An isoleucine on a strand of the target offers a nonpolar foothold in a site rich in charged side chains. The target is a nuclease from Sphingomonadales, possibly a single domain of it, and the binder is a nanobody. Every structure and binding effect described here is predicted by computation rather than measured.

Target sequence: MRYNAATEDWQPSSQRFSLCSDRSSDACVIDGDTIIIGKRKIRLTGYNAPELAGECPAETALARKSRDALLQWLNQGAFEMSGGDEAAYDQYGRELREIRRGNVLLADRMIDADLAQGSGWGFVRGGWCE

Starting nanobody: QVQLVESGGGLVQAGGSLRLSCAASRSISGLIDIGWYRQAPGKQRELVADILINGATNYADSVKGRFTIARDNAKNTAYLQMNSLKPEDTAVYYCNAEDIESPGYQLWGQGTQVTVSS

A model of the two together, with the target as the first chain:
């Protein structure tokens, strides 16, 4: 069991999200693993969602399902975001954060629902067009 | 792939105004952000202003209160209104965007020269 309490400070969040294309909230979902809150671009880690500009209709369709599932999950109620006041950033300026509700990680929910693939050592991204 | 075309640069006297335009080859409603960077000779490229898909804006401290960024989704264009221009605003201004369909991938225009004479 590994807890990096000093570096994985979980903070509550309870904002209402919309699709970014709807422009009805400053908290919005871009795709199945990317959100915006105010001026912050956030990449949700622990999983890889299909791309909206996917290689085939099957990938594009799944990407929309993953995006909509993320939106629904976020709006079900309060959740926690890792990394506290100091996030790691990727090379594109996006904050890298996990999210959870209770002790259930969003990443696990998305993977178990076949809406995303796992990430990290041993995973091969893609294959949604086979 | 989105293509970005800048226009509106030129020569202007100090205290004057210019309006830069950045036209996108497809709907800008699908851009996570769109904005401008500038680069003066011998200096690094710096963010001037951008506007995110949710309407949030960012400005460099050196231009805050003088420059205004807006996006017009109907015209597929972002605008930078530059007022009270100073000689230190002289630079090549580059339009920049991130496509919602390829998050993390940055696209750049070819740049437009802005020269502010004293």
């Amino acid at each position: 069991m590994r807890y990096n309490a000093a570096t994985e400070d979980w903070q509550p969040s309870s904002q209402r999200f919309s699709l970014c294309s709807d422009r009805s909230s400053d908290a919005c979902v871009i795709d199945g693993d990317t959100i915006i809150i105010g001026k912050r671009k956030i990449r949700l880690t622990g999983y890889n969602a299909p791309e909206l500009a996917g290689e085939c209709p099957a990938e594009t369709a799944l990407a929309r399902k993953s995006r909509d599932a993320l939106l629904q999950w976020l709006n079900q109620g309060a959740f926690e975001m890792s990394g506290g006041d100091e996030a790691a950033y990727d090379q594109y300026g996006r904050e890298l954060r996990e999210i959870r509700r209770g002790n259930v990680l969003l990443a696990d929910r998305m993977i178990d629902a076949d809406l995303a693939q796992g990430s990290g050592w041993g995973f091969v991204r893609g294959g949604w067009c086979e | 792939q989105v293509q970005l075309v800048e226009s509106g640069g030129g020569l202007v006297q100090a205290g004057g105004s210019l309006r830069l335009s950045c036209a996108a080859s497809r709907s800008i409603s699908g851009l996570i952000d769109i904005g401008w960077y500038r680069q003066a000779p011998g200096k690094q490229r710096e963010l001037v202003a951008d506007i995110l898909i949710n309407g949030a804006t960012n400005y460099a401290d050196s231009v805050k209160g003088r420059f205004t960024i807006a996006r017009d989704n109907a015209k597929n264009t972002a605008y930078l209104q530059m007022n009270s221009l100073k000689p230190e605003d002289t630079a090549v201004y580059y339009c920049n965007a991130e496509d919602i369909e390829s998050p993390g991938y940055q696209l750049w225009g070819q740049g437009t020269q802005v020269t502010v004479s004293s």

Numbering runs sequentially along each chain, not by an antibody scheme. That isoleucine is target Ile30, and the binder's Ile32 (CDR1) and Ile100 (CDR3) rest against it. Binder Asp33 and Glu98 form salt bridges with target Lys41, while CDR2 lies along target Cys20, Ile36 and Lys39. Each trial alters the template, meaning the best design so far.

Trial 1. What does Tyr105Arg do in the binder's CDR3?

Prediction: Affinity rises. Tyr105 has no steady contact with the target, and arginine only grazes target Ala53. Nearby, however, binder Pro103 now packs against target Ile30, Asp31 and Leu52, which suggests that the gain comes indirectly, through the way the loop sits. This variant becomes the template.

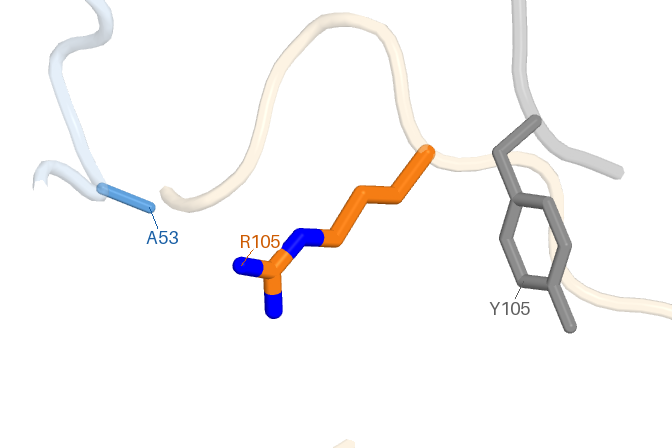
Tyr105Arg is shown near target Ala53, with the old side chain gray, the new one orange and target residues blue. Here and below, any dashes link polar atoms that lie close in one sampled model; the text counts only contacts that most of the models share.

Trial 2. How does the design respond to Ile100Phe in CDR3?

Prediction: The variant is expected to be a far weaker binder. Ile100 lies against target Ser21 and Ile30, whereas the phenylalanine version cannot be placed reliably on the target. Both side chains are hydrophobic, so the size and rigidity of the ring are the likelier problem.

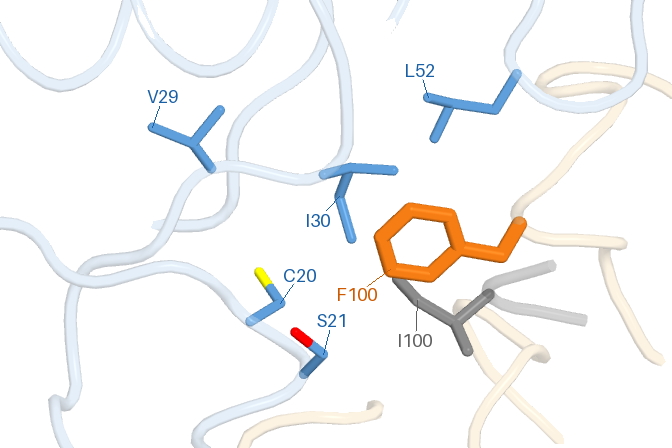
Ile100Phe is shown with target Cys20, Ser21, Val29, Ile30 and Leu52.

Trial 3. What follows from reversing a CDR3 charge with Glu101Arg?

Prediction: Predicted affinity falls sharply. Glu101 only brushes target Ala53, yet with arginine no dependable binding arrangement emerges. So light a contact does not explain the result, though added positive charge may be unwelcome at a site bearing several lysines and arginines.

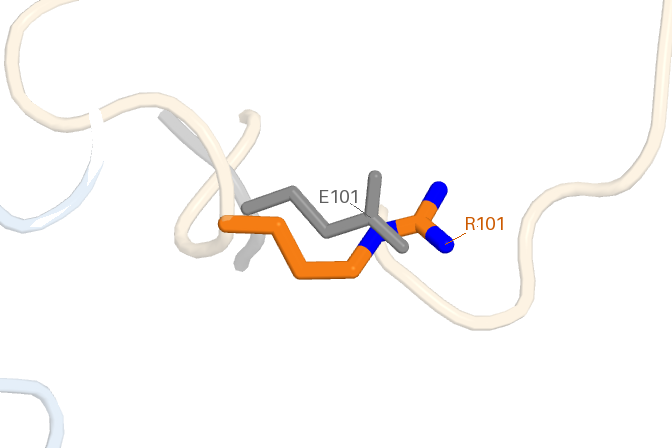
Glu101Arg is laid onto the template's pose, with no target residue close enough to draw.

Trial 4. How do Asp33Gln in CDR1 and Ala56Tyr and Asn58Trp in CDR2 fare together?

Prediction: The combination scores far below the template. Ala56 touches target Lys39, and tyrosine extends this to Asp26 and Gly38, with a hydrogen bond to Asp26. Binder Glu101 also gains a backbone hydrogen bond with target Ala53. But neutral Gln33 gives up the salt bridge to target Lys41, Trp58 loses the asparagine's hydrogen bond to the Lys39 backbone, and binder Pro103 leaves target Asp31 and Leu52. The losses apparently outweigh the gains, although no single substitution can be blamed.

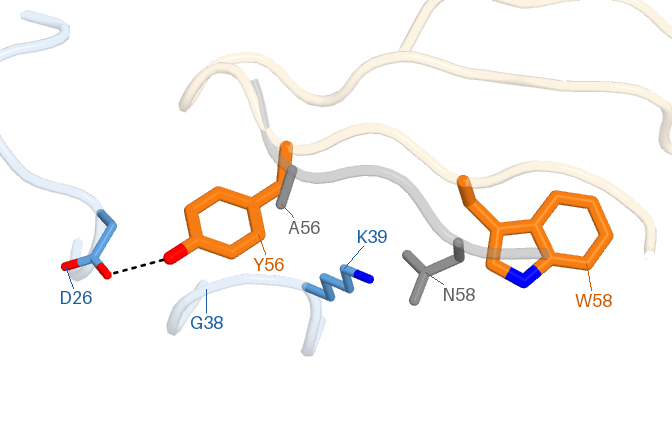
Ala56Tyr and Asn58Trp are shown with target Asp26, Gly38 and Lys39.

Trial 5. What is the effect of Ser102Gly in CDR3?

Prediction: The substitution is computed to be unfavorable. Serine and glycine both skim target Ala53, but the adjacent binder Pro103 loses its packing on target Ile30, Asp31 and Leu52. Glycine gives a backbone more freedom and may loosen the turn that presents the proline.

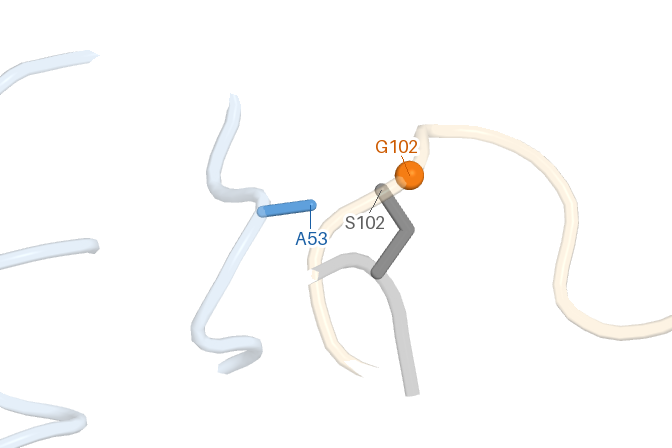
Ser102Gly is shown beside target Ala53.

Trial 6. Where does Ile100Asp in CDR3 leave the design?

Prediction: It scores below the template. Where isoleucine packs against target Ser21 and Ile30, aspartate makes only glancing contact with Ile30 and Leu52. Binder Pro103 also slips off target Asp31 and Leu52. A short, charged side chain probably covers this largely nonpolar patch poorly and is costly to strip of water.

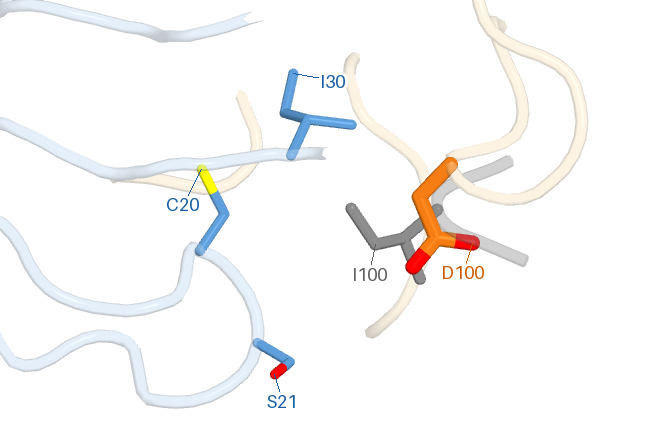
Ile100Asp is shown with target Cys20, Ser21 and Ile30.

Trial 7. What happens with Glu101Ser in CDR3?

Prediction: A weaker binder is expected. Unlike the glutamate, Ser101 packs against target Ala53 and forms a backbone-to-backbone hydrogen bond with it. Meanwhile binder Pro103 comes away from target Ile30, Asp31 and Leu52. The loop seems to trade its proline packing for a less valuable contact.

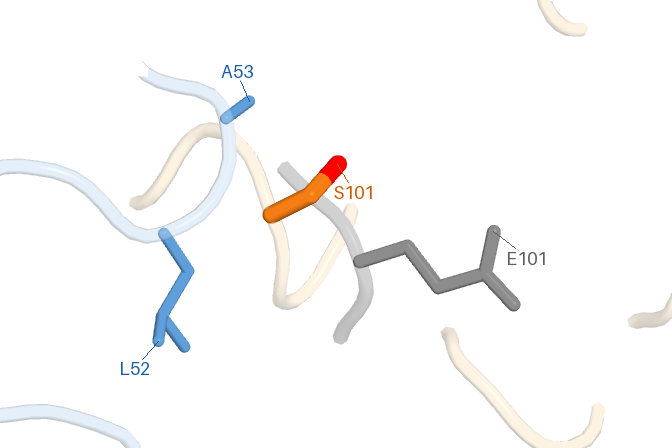
Glu101Ser is shown with target Leu52 and Ala53.

Trial 8. What comes of pairing Asn54Val in CDR2 with Pro103Leu in CDR3?

Prediction: The pair is computed to be strongly unfavorable, and the complex has no trustworthy pose. Asn54 hydrogen-bonds to the backbone of target Asp26 and Gly38, which a valine side chain cannot do. Leucine lacks the ring that constrains the loop where Pro103 meets target Ile30, Asp31 and Leu52. Either change could be responsible.

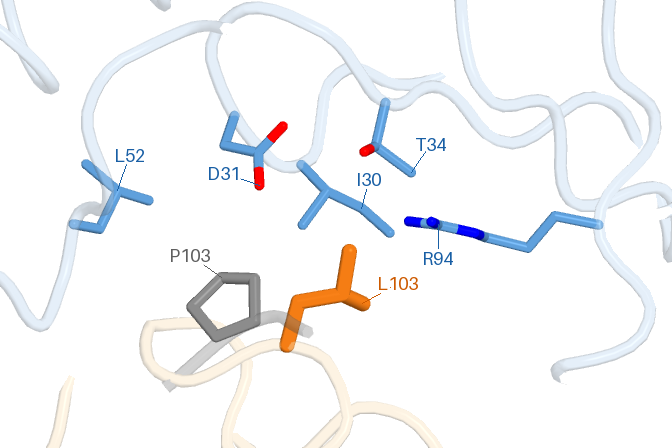
Pro103Leu is shown with target Ile30, Asp31, Thr34, Leu52 and Arg94.

Trial 9. How does Gly30Val in CDR1 combine with Glu98Arg and Ile100Phe in CDR3?

Prediction: The variant scores far below the template, and its placement is uncertain. Binder Gly30 lies at the fringe, by target Arg23. Arg98 puts a positive charge where glutamate pairs with target Lys41, inviting repulsion. Phe100 is already very unfavorable alone in trial 2, so the cost of the other substitutions cannot be read from this result.

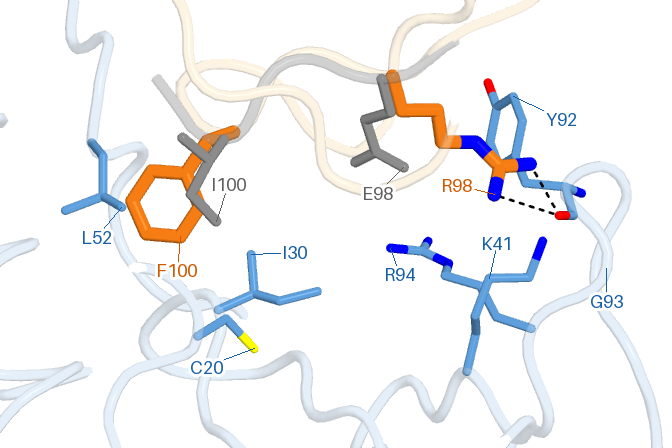
Ile100Phe and Glu98Arg are shown with target residues including Cys20, Ile30, Lys41 and Tyr92.

Trial 10. What results from Thr57Ile in CDR2 together with Ile100Leu in CDR3?

Prediction: A stronger binder is expected. Position 57 just brushes target Lys39 both before and after. Leu100 keeps the packing on target Ser21 and Ile30 and adds Cys20. Leucine branches farther from the backbone than isoleucine and may fill this patch better, though the substitutions are not tested separately. Both pass into the template.

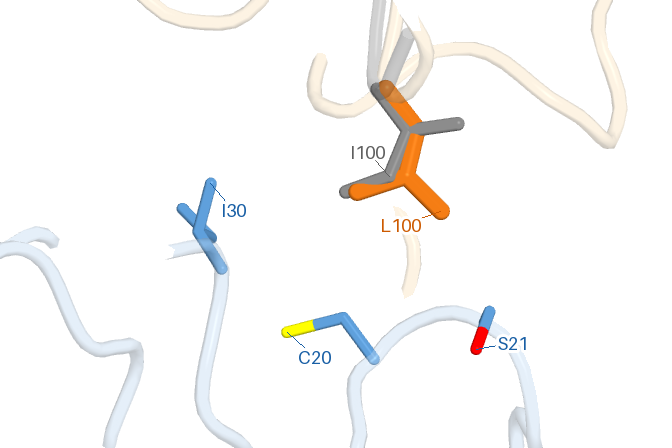
Ile100Leu is shown with target Cys20, Ser21 and Ile30.

Trial 11. What do Gly30Asp in CDR1 and Ile53Gln and Ala56Val in CDR2 do as a set?

Prediction: Predicted affinity drops steeply, with no credible model of the complex. In the template, binder Gly30 grazes target Arg23, Ile53 rests on target Cys20 and Arg23, and Ala56 on target Lys39. Polar glutamine may spoil the hydrophobic contact, valine may crowd the lysine, or losing glycine may strain CDR1. The trial cannot separate these possibilities.

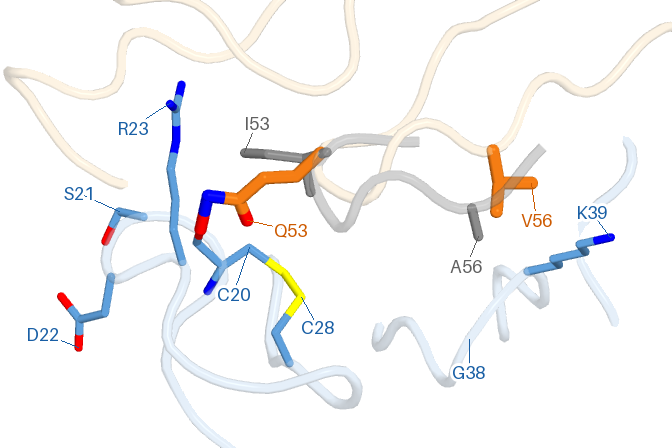
Ile53Gln and Ala56Val are shown with target residues including Cys20, Arg23, Gly38 and Lys39.

Trial 12. How do Ser29Ala and Leu31Phe in CDR1 fare alongside Glu101Ala in CDR3?

Prediction: The set scores above the template. Ser29 makes a backbone hydrogen bond to target Arg23, which alanine merely brushes. Neither side chain at position 31 contacts the target steadily, and Ala101 stays as lightly against target Ala53 as the glutamate. The contacts do not account for the gain. All three substitutions are carried forward.

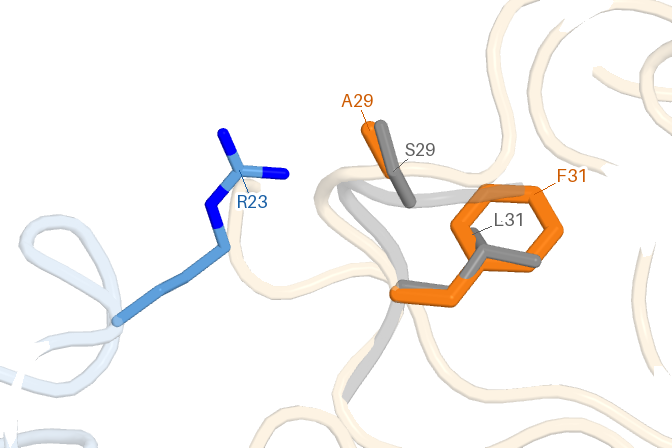
Ser29Ala and Leu31Phe are shown with target Arg23.

Trial 13. What is the effect of Leu100Val and Ala101Val, side by side in CDR3?

Prediction: Together they are computed to be highly unfavorable. The shorter Val100 keeps target Ile30 but loses Cys20 and Ser21. Val101 packs on target Ala53 and bonds to its backbone, while binder Pro103 leaves target Leu52, echoing trial 7. CDR2 changes too: binder Ile57 gains a backbone hydrogen bond to target Lys39, Asn58 loses its bond to that lysine, and binder Leu52 leaves target Lys41. Binder Arg71 also nears the like-charged target Arg23. The whole nanobody appears to sit differently.

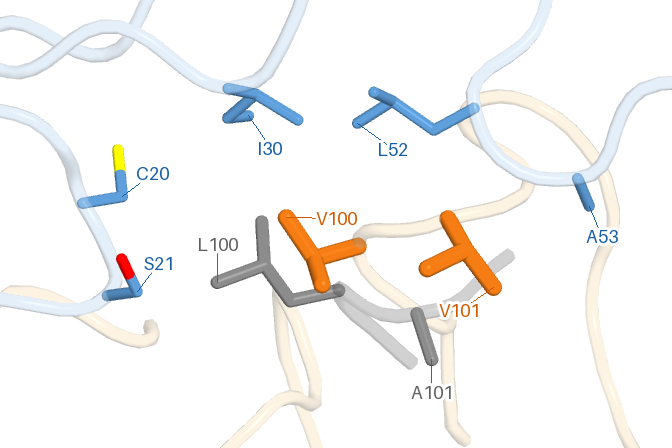
Leu100Val and Ala101Val are shown with target Cys20, Ser21, Ile30, Leu52 and Ala53.

Trial 14. What happens with Asn54Lys in CDR2 and Ala101Lys in CDR3?

Prediction: The variant is expected to bind far more weakly, and its pose is unresolved. Long, flexible lysine is unlikely to reproduce the bonds from Asn54 to the backbone of target Asp26 and Gly38. Lys101 brings positive charge to the position bordering target Ala53, as arginine does in trial 3. Either or both may contribute.

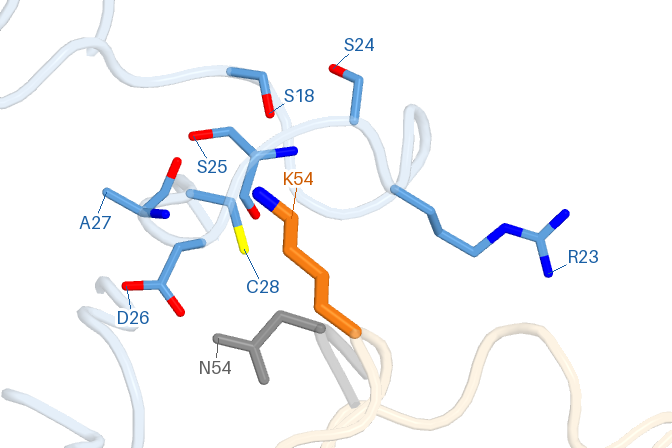
Asn54Lys is laid onto the template's pose, near target residues including Arg23, Ser25, Asp26 and Cys28.

Trial 15. How does the design respond to Asn54Gly in CDR2 with Gln106Leu in CDR3?

Prediction: Predicted affinity falls a long way, and no reliable pose is found. Glycine removes the amide that reaches the backbone of target Asp26 and Gly38, while leucine replaces a glutamine lying against target Tyr92. Every variant lacking Asn54 fares poorly, which points to that residue, but each also carries another substitution.

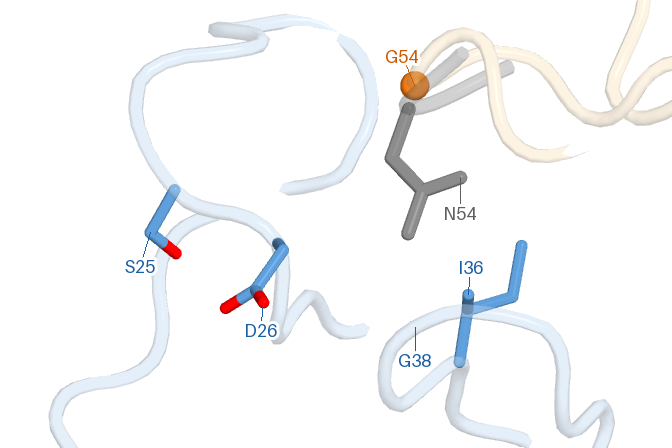
Asn54Gly is shown with target Ser25, Asp26, Ile36 and Gly38.

The best design is that of trial 12, carrying Ser29Ala, Leu31Phe, Thr57Ile, Ile100Leu, Glu101Ala and Tyr105Arg. It is expected to be a far stronger binder than the starting nanobody, and its interface is modelled with confidence.

Final nanobody: QVQLVESGGGLVQAGGSLRLSCAASRSIAGFIDIGWYRQAPGKQRELVADILINGAINYADSVKGRFTIARDNAKNTAYLQMNSLKPEDTAVYYCNAEDLASPGRQLWGQGTQVTVSS

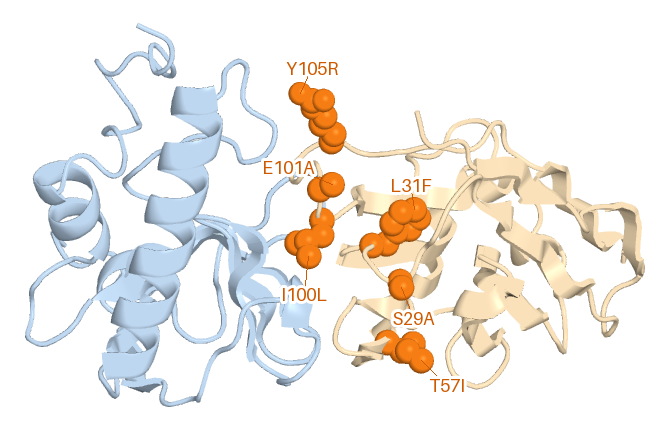
The whole final complex is shown with the target pale blue, the binder pale orange and the side chains that differ from the start as orange spheres.

For this target, the predictions favor nonpolar cover around its Ile30, supplied by binder Ile32, Pro103 and a medium-sized aliphatic side chain at position 100. Leucine there, in the best design, also reaches target Cys20 and Ser21, while phenylalanine and aspartate are each unfavorable. Keeping Pro103 against target Ile30, Asp31 and Leu52 seems to matter, and the preferred loop has Ala101, Ser102 and Arg105. Avoid glycine at 102, serine or positive charge at 101, and changes that draw the loop onto target Ala53 at the proline's expense.

The evidence for the remaining positions comes from combined substitutions or retained contacts and is less direct. The predictions favor an acidic residue at binder position 33 facing target Lys41, no charge reversal at 98, and asparagines at 54 and 58 to bond with the target backbone at Asp26, Gly38 and Lys39. Around these, they favor keeping the binder's hydrophobic Leu52 and Ile53, a small Ala56 against target Lys39, and Gln106 against target Tyr92.